The target is transcription elongation factor GreAB from Methylobacteriaceae.

Target sequence: MSTQQDLPPITLASCDYNRLLFTAAIGQKQGRHATDFLLSELRRAEICHPADLPEDVVSTNCRVIYRLDQEPKTRAHLLVHPDDMIWPGAEISVATPLGTALLGLRVGDRMPFLDEDGSLREVFVEGIGLRFLDDGSTVLRTGGTATPQPRHDLASTPDDRSTA

Starting minibinder sequence: SRKGLSKAQQLAVMEQKKKNYDQNVDDKLANLDELEANSAKYLAKYGVTLDAILQEKEDVRAYRARAHRFFDRMFAAIRAQ

Predicted complex (target, then binder):
Amino acid sequence: MSTQQDLPPITLASCDYNRLLFTAAIGQKQGRHATDFLLSELRRAEICHPADLPEDVVSTNCRVIYRLDQEPKTRAHLLVHPDDMIWPGAEISVATPLGTALLGLRVGDRMPFLDEDGSLREVFVEGIGLRFLDDGSTVLRTGGTATPQPRHDLASTPDDRSTA
Amino acid sequence: SRKGLSKAQQLAVMEQKKKNYDQNVDDKLANLDELEANSAKYLAKYGVTLDAILQEKEDVRAYRARAHRFFDRMFAAIRAQ
Repeated sequence: MSTQQDLPPITLASCDYNRLLFTAAIGQKQGRHATDFLLSELRRAEICHPADLPEDVVSTNCRVIYRLDQEPKTRAHLLVHPDDMIWPGAEISVATPLGTALLGLRVGDRMPFLDEDGSLREVFVEGIGLRFLDDGSTVLRTGGTATPQPRHDLASTPDDRSTA
Repeated sequence: SRKGLSKAQQLAVMEQKKKNYDQNVDDKLANLDELEANSAKYLAKYGVTLDAILQEKEDVRAYRARAHRFFDRMFAAIRAQ
């Protein structure tokens, strides 16, 4: 029943959904106004197994390529959980309005959102780069071994995956 | 300044990034402790079970251990210049 006047549908991997419930609970407790937007997105999302997440859907641990409003420049950032952030210039926290707006969109989607300063903005998803699994391992969807990843180094050992 | 950092400056920047990262993790663990102490409330409000809270605490600790190995490799690379 969605129309152009409705928000685009979003899809989340179950691991992102579950972890983001903690982000929302913590943000609500801290009085962060962006948390209501995150909760709204979590409530409307279609949830799937991580293995079933379509290649063109924005998730955490992926590099999202997007435009804001009518800006001529394309932006590219790694979308991360807030407690995974190391590189604030290269990463966007999913707990920010922009990060929440990007989460779960497909390439080609447009999403209006209220930015932190109250401005109404729109994001357009142009593409998705490399993805990384939640535990820091890499899903090699683009096939490259030369992965510029400021978060974690996987080159030396594949056994960095500790059991929780 | 912007053209290139000395080895000491590079180490100091990376040390600050690790400190900020560790503070974020400590803050999250403290918040998860509070959720755990009030788990019935958070189950009712968000559907988050006590078992899920405990698992998230373990996952956060694992992510920190991996991030610390990353920081150690970065320090070693800077020192080897």

All structures here are computer models, and every effect on binding is predicted from them rather than measured.

Q: The binder's Phe70, in helix 3, rests against target Ile86 and Trp87. Is the Phe70→Tyr mutant worth pursuing for binding?

A: Yes, it is predicted to bind better and becomes the parent sequence. The binder shifts, with Tyr70 keeping the Ile86 contact and hydrogen bonding to Trp87, while binder Lys17 also reaches Ile86. The hydroxyl probably adds a polar anchor without sacrificing ring packing.

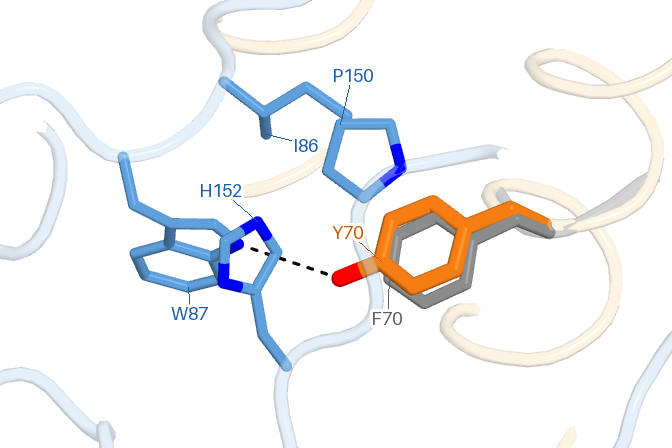
Phe70→Tyr near target Ile86, Trp87 and His152, with the earlier binder laid onto the new pose, the old side chain gray, the new one orange and target residues blue. Here and below, any dashes link polar atoms that lie close in one sampled model; the text follows the consensus of the predictions, so the two can differ.

Q: Binder Tyr63, in helix 3, lies against target Arg19. Does the Tyr63→Ala mutant bind more tightly than the parent sequence?

A: No; predicted binding is far weaker, so Tyr63 stays. The mutant cannot be placed reliably on the target. A methyl group is presumably too small to replace the ring's packing.

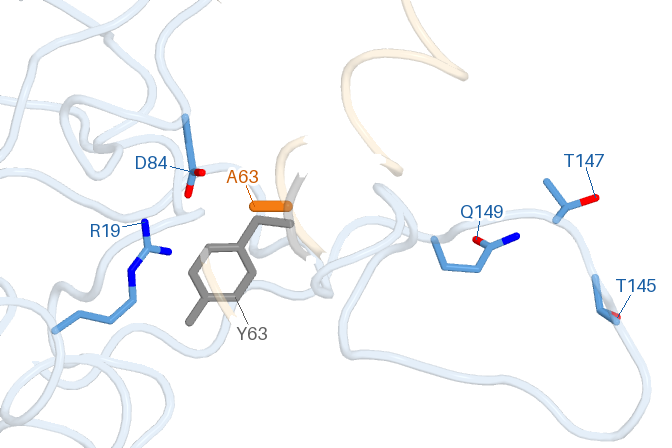
Tyr63→Ala, with target Arg19 and Asp84.

Q: Binder Tyr46, in helix 2, touches target Ala25 and Leu39 and hydrogen bonds to Gln28, while binder Tyr63 meets target Arg19. Do Tyr46→Phe and Tyr63→Arg together improve complementarity at the interface?

A: Yes, predicted binding improves, and both mutations enter the parent sequence. Phe46 nestles among target Ala24, Ala25, Gln28 and Leu39. Arg63 lies against Arg19 despite their like charges and forms salt bridges with target Asp83 and Asp84, while binder Lys17 leaves target Ile86. The gain could come from nonpolar packing, charge pairing or both.

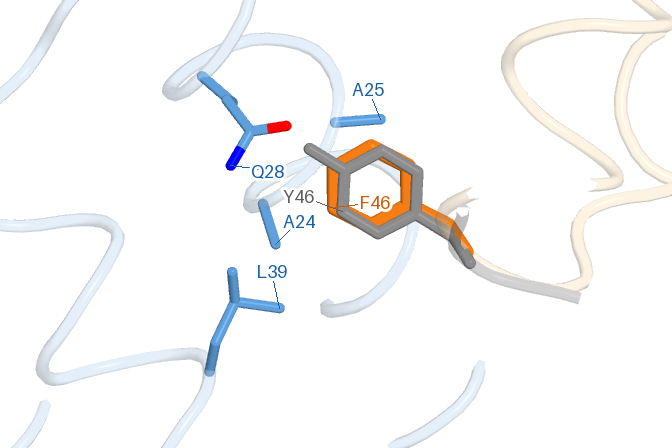
Tyr46→Phe, with target Ala24, Ala25, Gln28 and Leu39.

Q: Binder Lys17, in helix 1, leans on target Trp87. Is Lys17→Arg worth pursuing?

A: Not for binding, which is predicted to be about the same, so Lys17 stays. Arginine spreads across target Ile86, Trp87 and Pro88, but the wider contact brings no evident benefit.

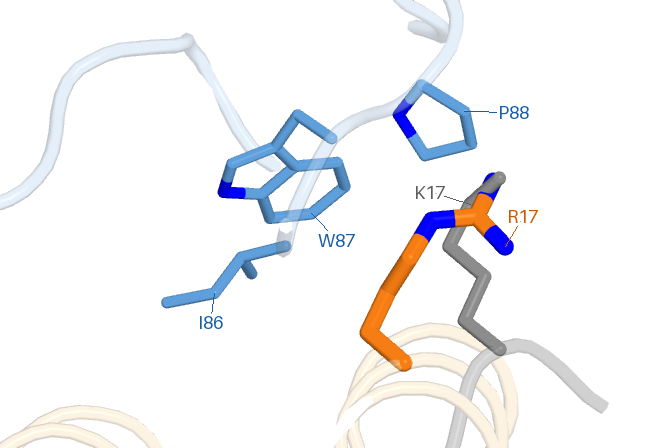
Lys17→Arg, with target Ile86, Trp87 and Pro88.

Q: Binder Phe46 contacts target Ala24, Ala25, Gln28 and Leu39, and binder Val60, in helix 3, only grazes target Asp83. Does a mutant with Phe46→Tyr and Val60→Thr bind more tightly than the parent sequence?

A: No, computed binding is essentially unchanged, and neither mutation is kept. Tyr46 touches Ala25 and Leu39 and regains the hydrogen bond to Gln28, Thr60 remains peripheral, and binder Lys17 pairs with target Asp160. Either ring seems to suit position 46, hinting that Arg63 supplies the earlier gain, although the second mutation clouds the comparison.

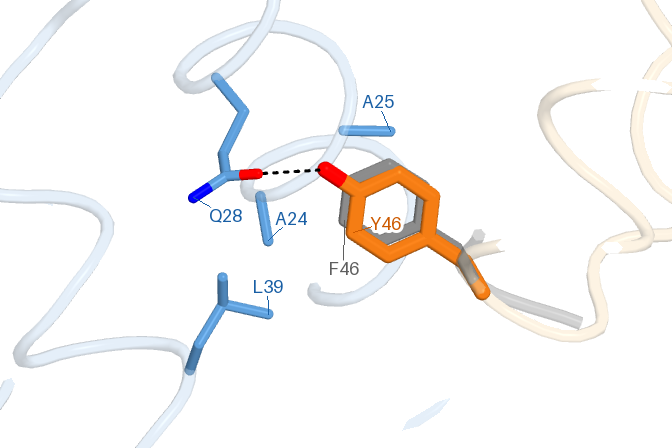
Phe46→Tyr, with target Ala24, Ala25, Gln28 and Leu39.

Q: Binder Arg66, in helix 3, forms a salt bridge with target Asp134 and touches Asp135. Does Arg66→Lys improve complementarity?

A: No, predicted binding is about level, and Arg66 stays. Lysine keeps the Asp135 contact but loses the salt bridge, suggesting that this pairing with a target loop contributes little.

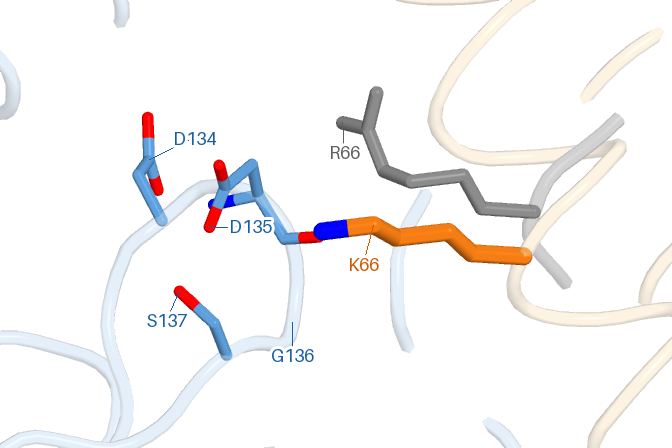
Arg66→Lys, with target Asp134 and Asp135.

Q: Is Arg66→Leu, which removes the binder's charge beside those same target aspartates, worth pursuing?

A: Not for binding; the prediction hardly moves, and the parent sequence stands. Leucine makes no lasting contact with the target, so this position appears dispensable. Exposed salt bridges often add little because water competes for both charges.

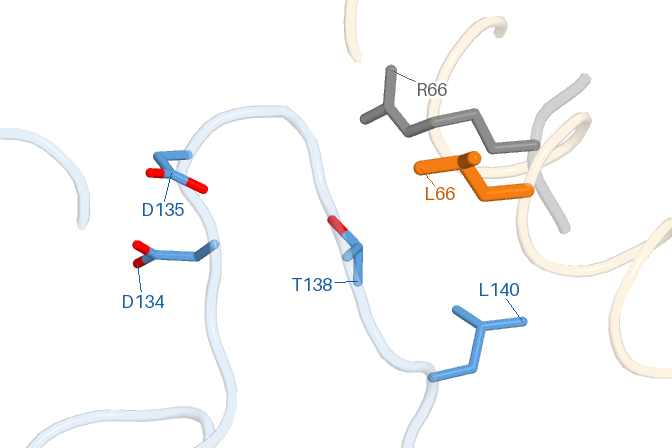
Arg66→Leu, with target Asp134, Asp135, Thr138 and Leu140.

Q: Binder Leu35, in helix 1, sits against target Ile26 and Lys29. Does the Leu35→Lys mutant bind more tightly than the parent sequence?

A: No; binding is predicted to be much weaker, and Leu35 is retained. No dependable bound arrangement emerges. Lysine likely spoils a hydrophobic contact while bringing a positive charge close to Lys29.

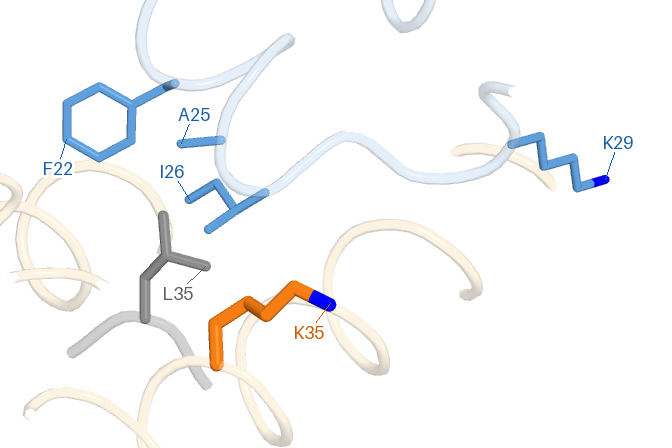
Leu35→Lys, with target Phe22, Ala25, Ile26 and Lys29.

Q: Binder Arg63 lies along target Arg19 and pairs with Asp83 and Asp84. Does Arg63→Gln improve the fit to the target?

A: No, modelled binding worsens, so Arg63 stays. The binder repositions, and glutamine merely brushes Asp84. This shorter, neutral side chain gives up both the salt bridges and the Arg19 packing, and either loss could matter.

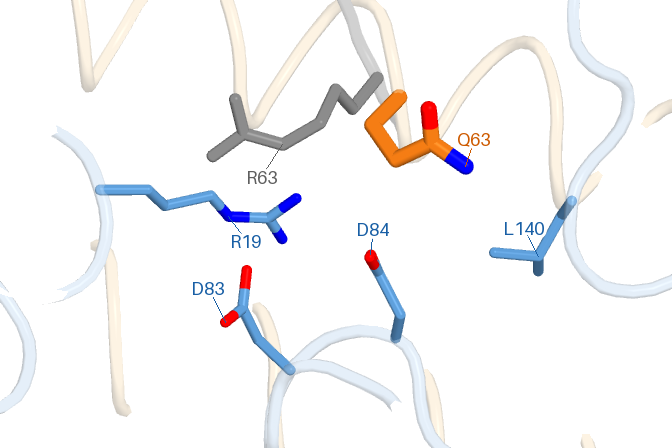
Arg63→Gln, with target Arg19, Asp83 and Asp84.

Q: Is Arg63→Trp, at the same binder site facing target Arg19, Asp83 and Asp84, worth pursuing?

A: Not for binding, which is computed to be much the same, so it is not adopted. Tryptophan rests on Arg19 without the salt bridges, and binder Lys17 reaches target Ile86. Alongside the alanine and glutamine mutants, this suggests that position 63 chiefly needs enough size to reach Arg19. A broad ring free of charge repulsion may offset the missing bridges.

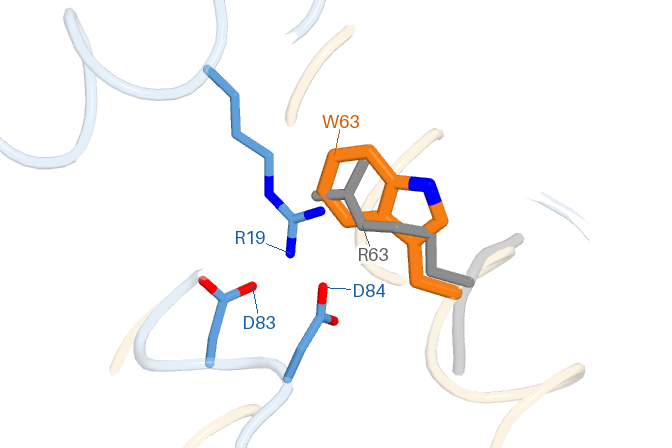
Arg63→Trp, with target Arg19, Asp83 and Asp84.

Q: Binder Phe71, in helix 3, presses on target Ile86. Does the Phe71→Tyr mutant bind more tightly than the parent sequence?

A: No; predicted binding is weaker, and Phe71 remains. Tyrosine still meets Ile86, so the contacts do not explain the drop. One possibility is that its hydroxyl sheds water without finding a hydrogen-bond partner.

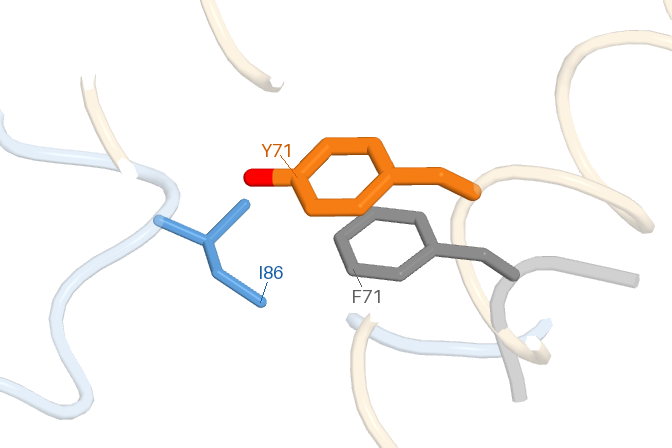
Phe71→Tyr, with target Ile86.

Q: Binder Glu56, in helix 3, touches target Phe22 and sits near the like charge of Asp83. Does Glu56→Tyr improve complementarity?

A: No, predicted binding worsens sharply, and Glu56 is kept. Tyrosine contacts target Arg19 and Phe22, and binder Lys17 gains target Ile86. However, binder Tyr21 loses its packing with Ile86, binder Lys45 its hydrogen bond to target Gln28, and binder Arg63 its salt bridge to target Asp84. Accommodating the bulky ring may disturb the wider interface.

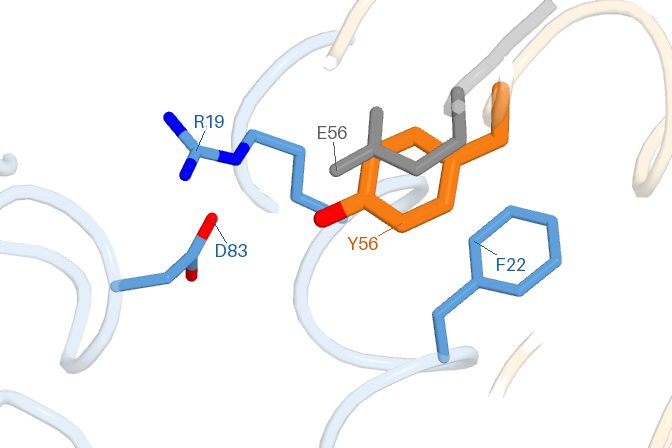
Glu56→Tyr, with target Arg19, Phe22 and Asp83.

Q: Binder Ala52, in helix 3, scarcely reaches target Phe22, while binder Arg63 engages target Arg19, Asp83 and Asp84. Is Ala52→Trp with Arg63→Tyr worth pursuing?

A: No, the mutant is predicted to bind far worse and is set aside. Its position on the target is too uncertain to assign contacts. Since earlier parent sequences accommodate Tyr63, crowding by Trp52 is the likelier cause, but that mutation is not tested alone.

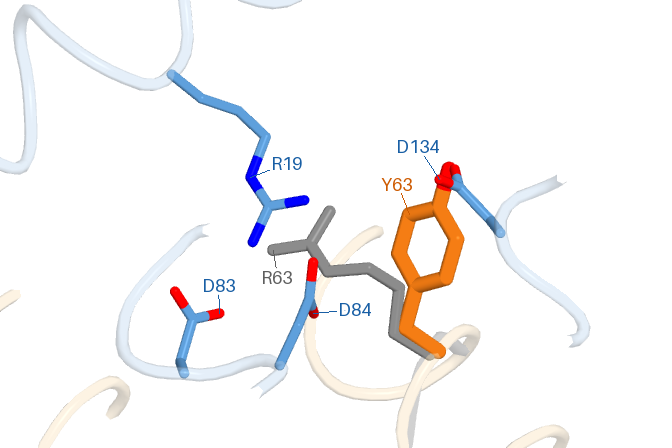
Arg63→Tyr, with the mutant laid onto the earlier design's pose near target Arg19, Asp83 and Asp84.

Q: Binder Met74, in helix 3, contacts target Asp153, and binder Arg63 meets target Arg19, Asp83 and Asp84. Does a mutant with Arg63→Trp and Met74→Ser bind more tightly than the parent sequence?

A: No; computed binding is weaker, and neither mutation carries forward. The binder shifts, Trp63 again lies on Arg19, and Ser74 has no stable target contact. Because Arg63→Trp alone changes little, losing methionine's reach is probably responsible, at least alongside Trp63.

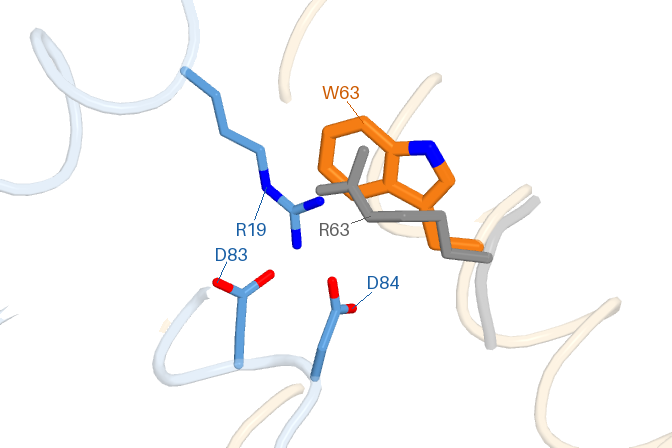
Arg63→Trp in the double mutant, with target Arg19, Asp83 and Asp84.

Q: Binder Leu35 touches target Ile26 and Lys29, and binder Phe46 covers target Ala24, Ala25, Gln28 and Leu39. Do Leu35→Gln and Phe46→Ser improve complementarity?

A: No, predicted binding falls steeply, and both are dropped. Gln35 only skims target Phe22, Ala25 and Ile26, and Ser46 hardly reaches Ala25. The binder moves, its Glu34 losing the salt bridge to Lys29 and its Lys45 the hydrogen bond to Gln28. Loss of hydrophobic cover over this target helix is the likely cause, though each mutation's share is unknown.

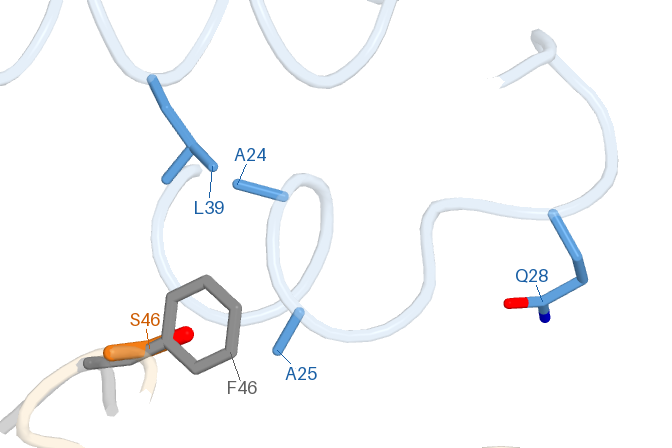
Phe46→Ser, with target Ala24, Ala25, Gln28 and Leu39.

Q: Binder Glu34, in helix 1, forms a salt bridge with target Lys29, and binder Glu56 touches target Phe22 near Asp83. Is Glu34→Tyr with Glu56→Leu worth pursuing?

A: No, the mutant is expected to bind much worse, and the parent sequence stands. Tyr34 still touches Lys29 and Leu56 touches Phe22, but the binder shifts and its Arg73 pairs with target Asp153. The missing bridge to Lys29 may contribute, though the two mutations cannot be separated.

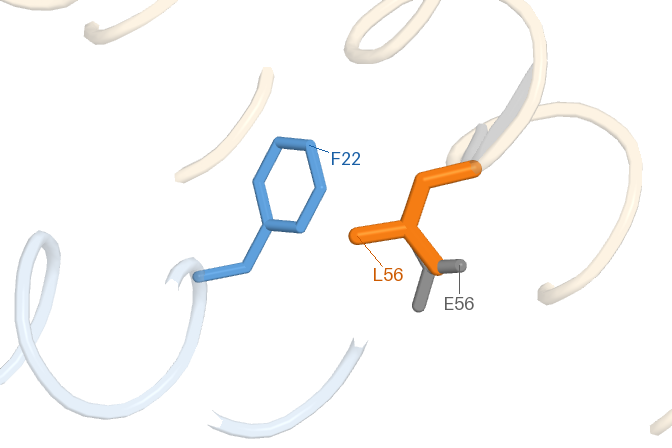
Glu56→Leu beside target Phe22, with the earlier binder laid onto the new pose.

The best design overall carries Tyr46→Phe, Tyr63→Arg and Phe70→Tyr. It is predicted to bind far better than the starting sequence, with a confidently modelled interface.

Final sequence: SRKGLSKAQQLAVMEQKKKNYDQNVDDKLANLDELEANSAKYLAKFGVTLDAILQEKEDVRARRARAHRYFDRMFAAIRAQ

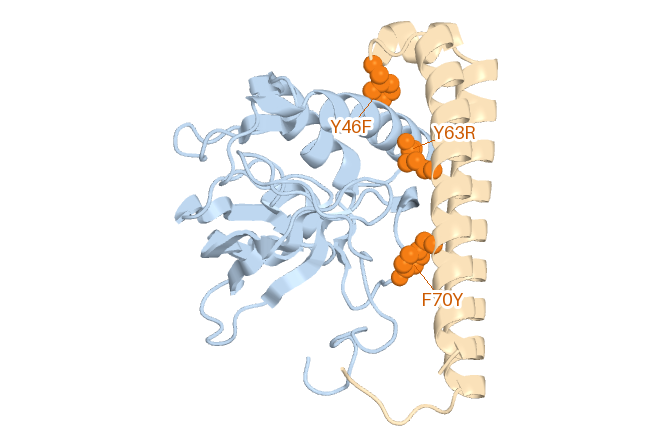
The final complex, with the target pale blue, the binder pale orange and the side chains that differ from the start as orange spheres.

The predictions favor hydrophobic cover over the target helix bearing Phe22, Ala25 and Ile26, with leucine at binder position 35 and phenylalanine or tyrosine at 46. Against the target loop holding Ile86 and Trp87, they favor a hydrogen-bonding tyrosine at binder position 70 but phenylalanine at 71. Binder position 63 does best with a large side chain that reaches target Arg19, either tryptophan or an arginine that also pairs with target Asp83 and Asp84.

The binder's Met74, Glu56 and, less certainly, Glu34 appear worth keeping, whereas position 66 is tolerant and 17 accepts lysine or arginine. The predictions argue against polar replacements at the hydrophobic contacts, shorter side chains at 63, and bulky rings near target Phe22, at binder position 56 and probably 52.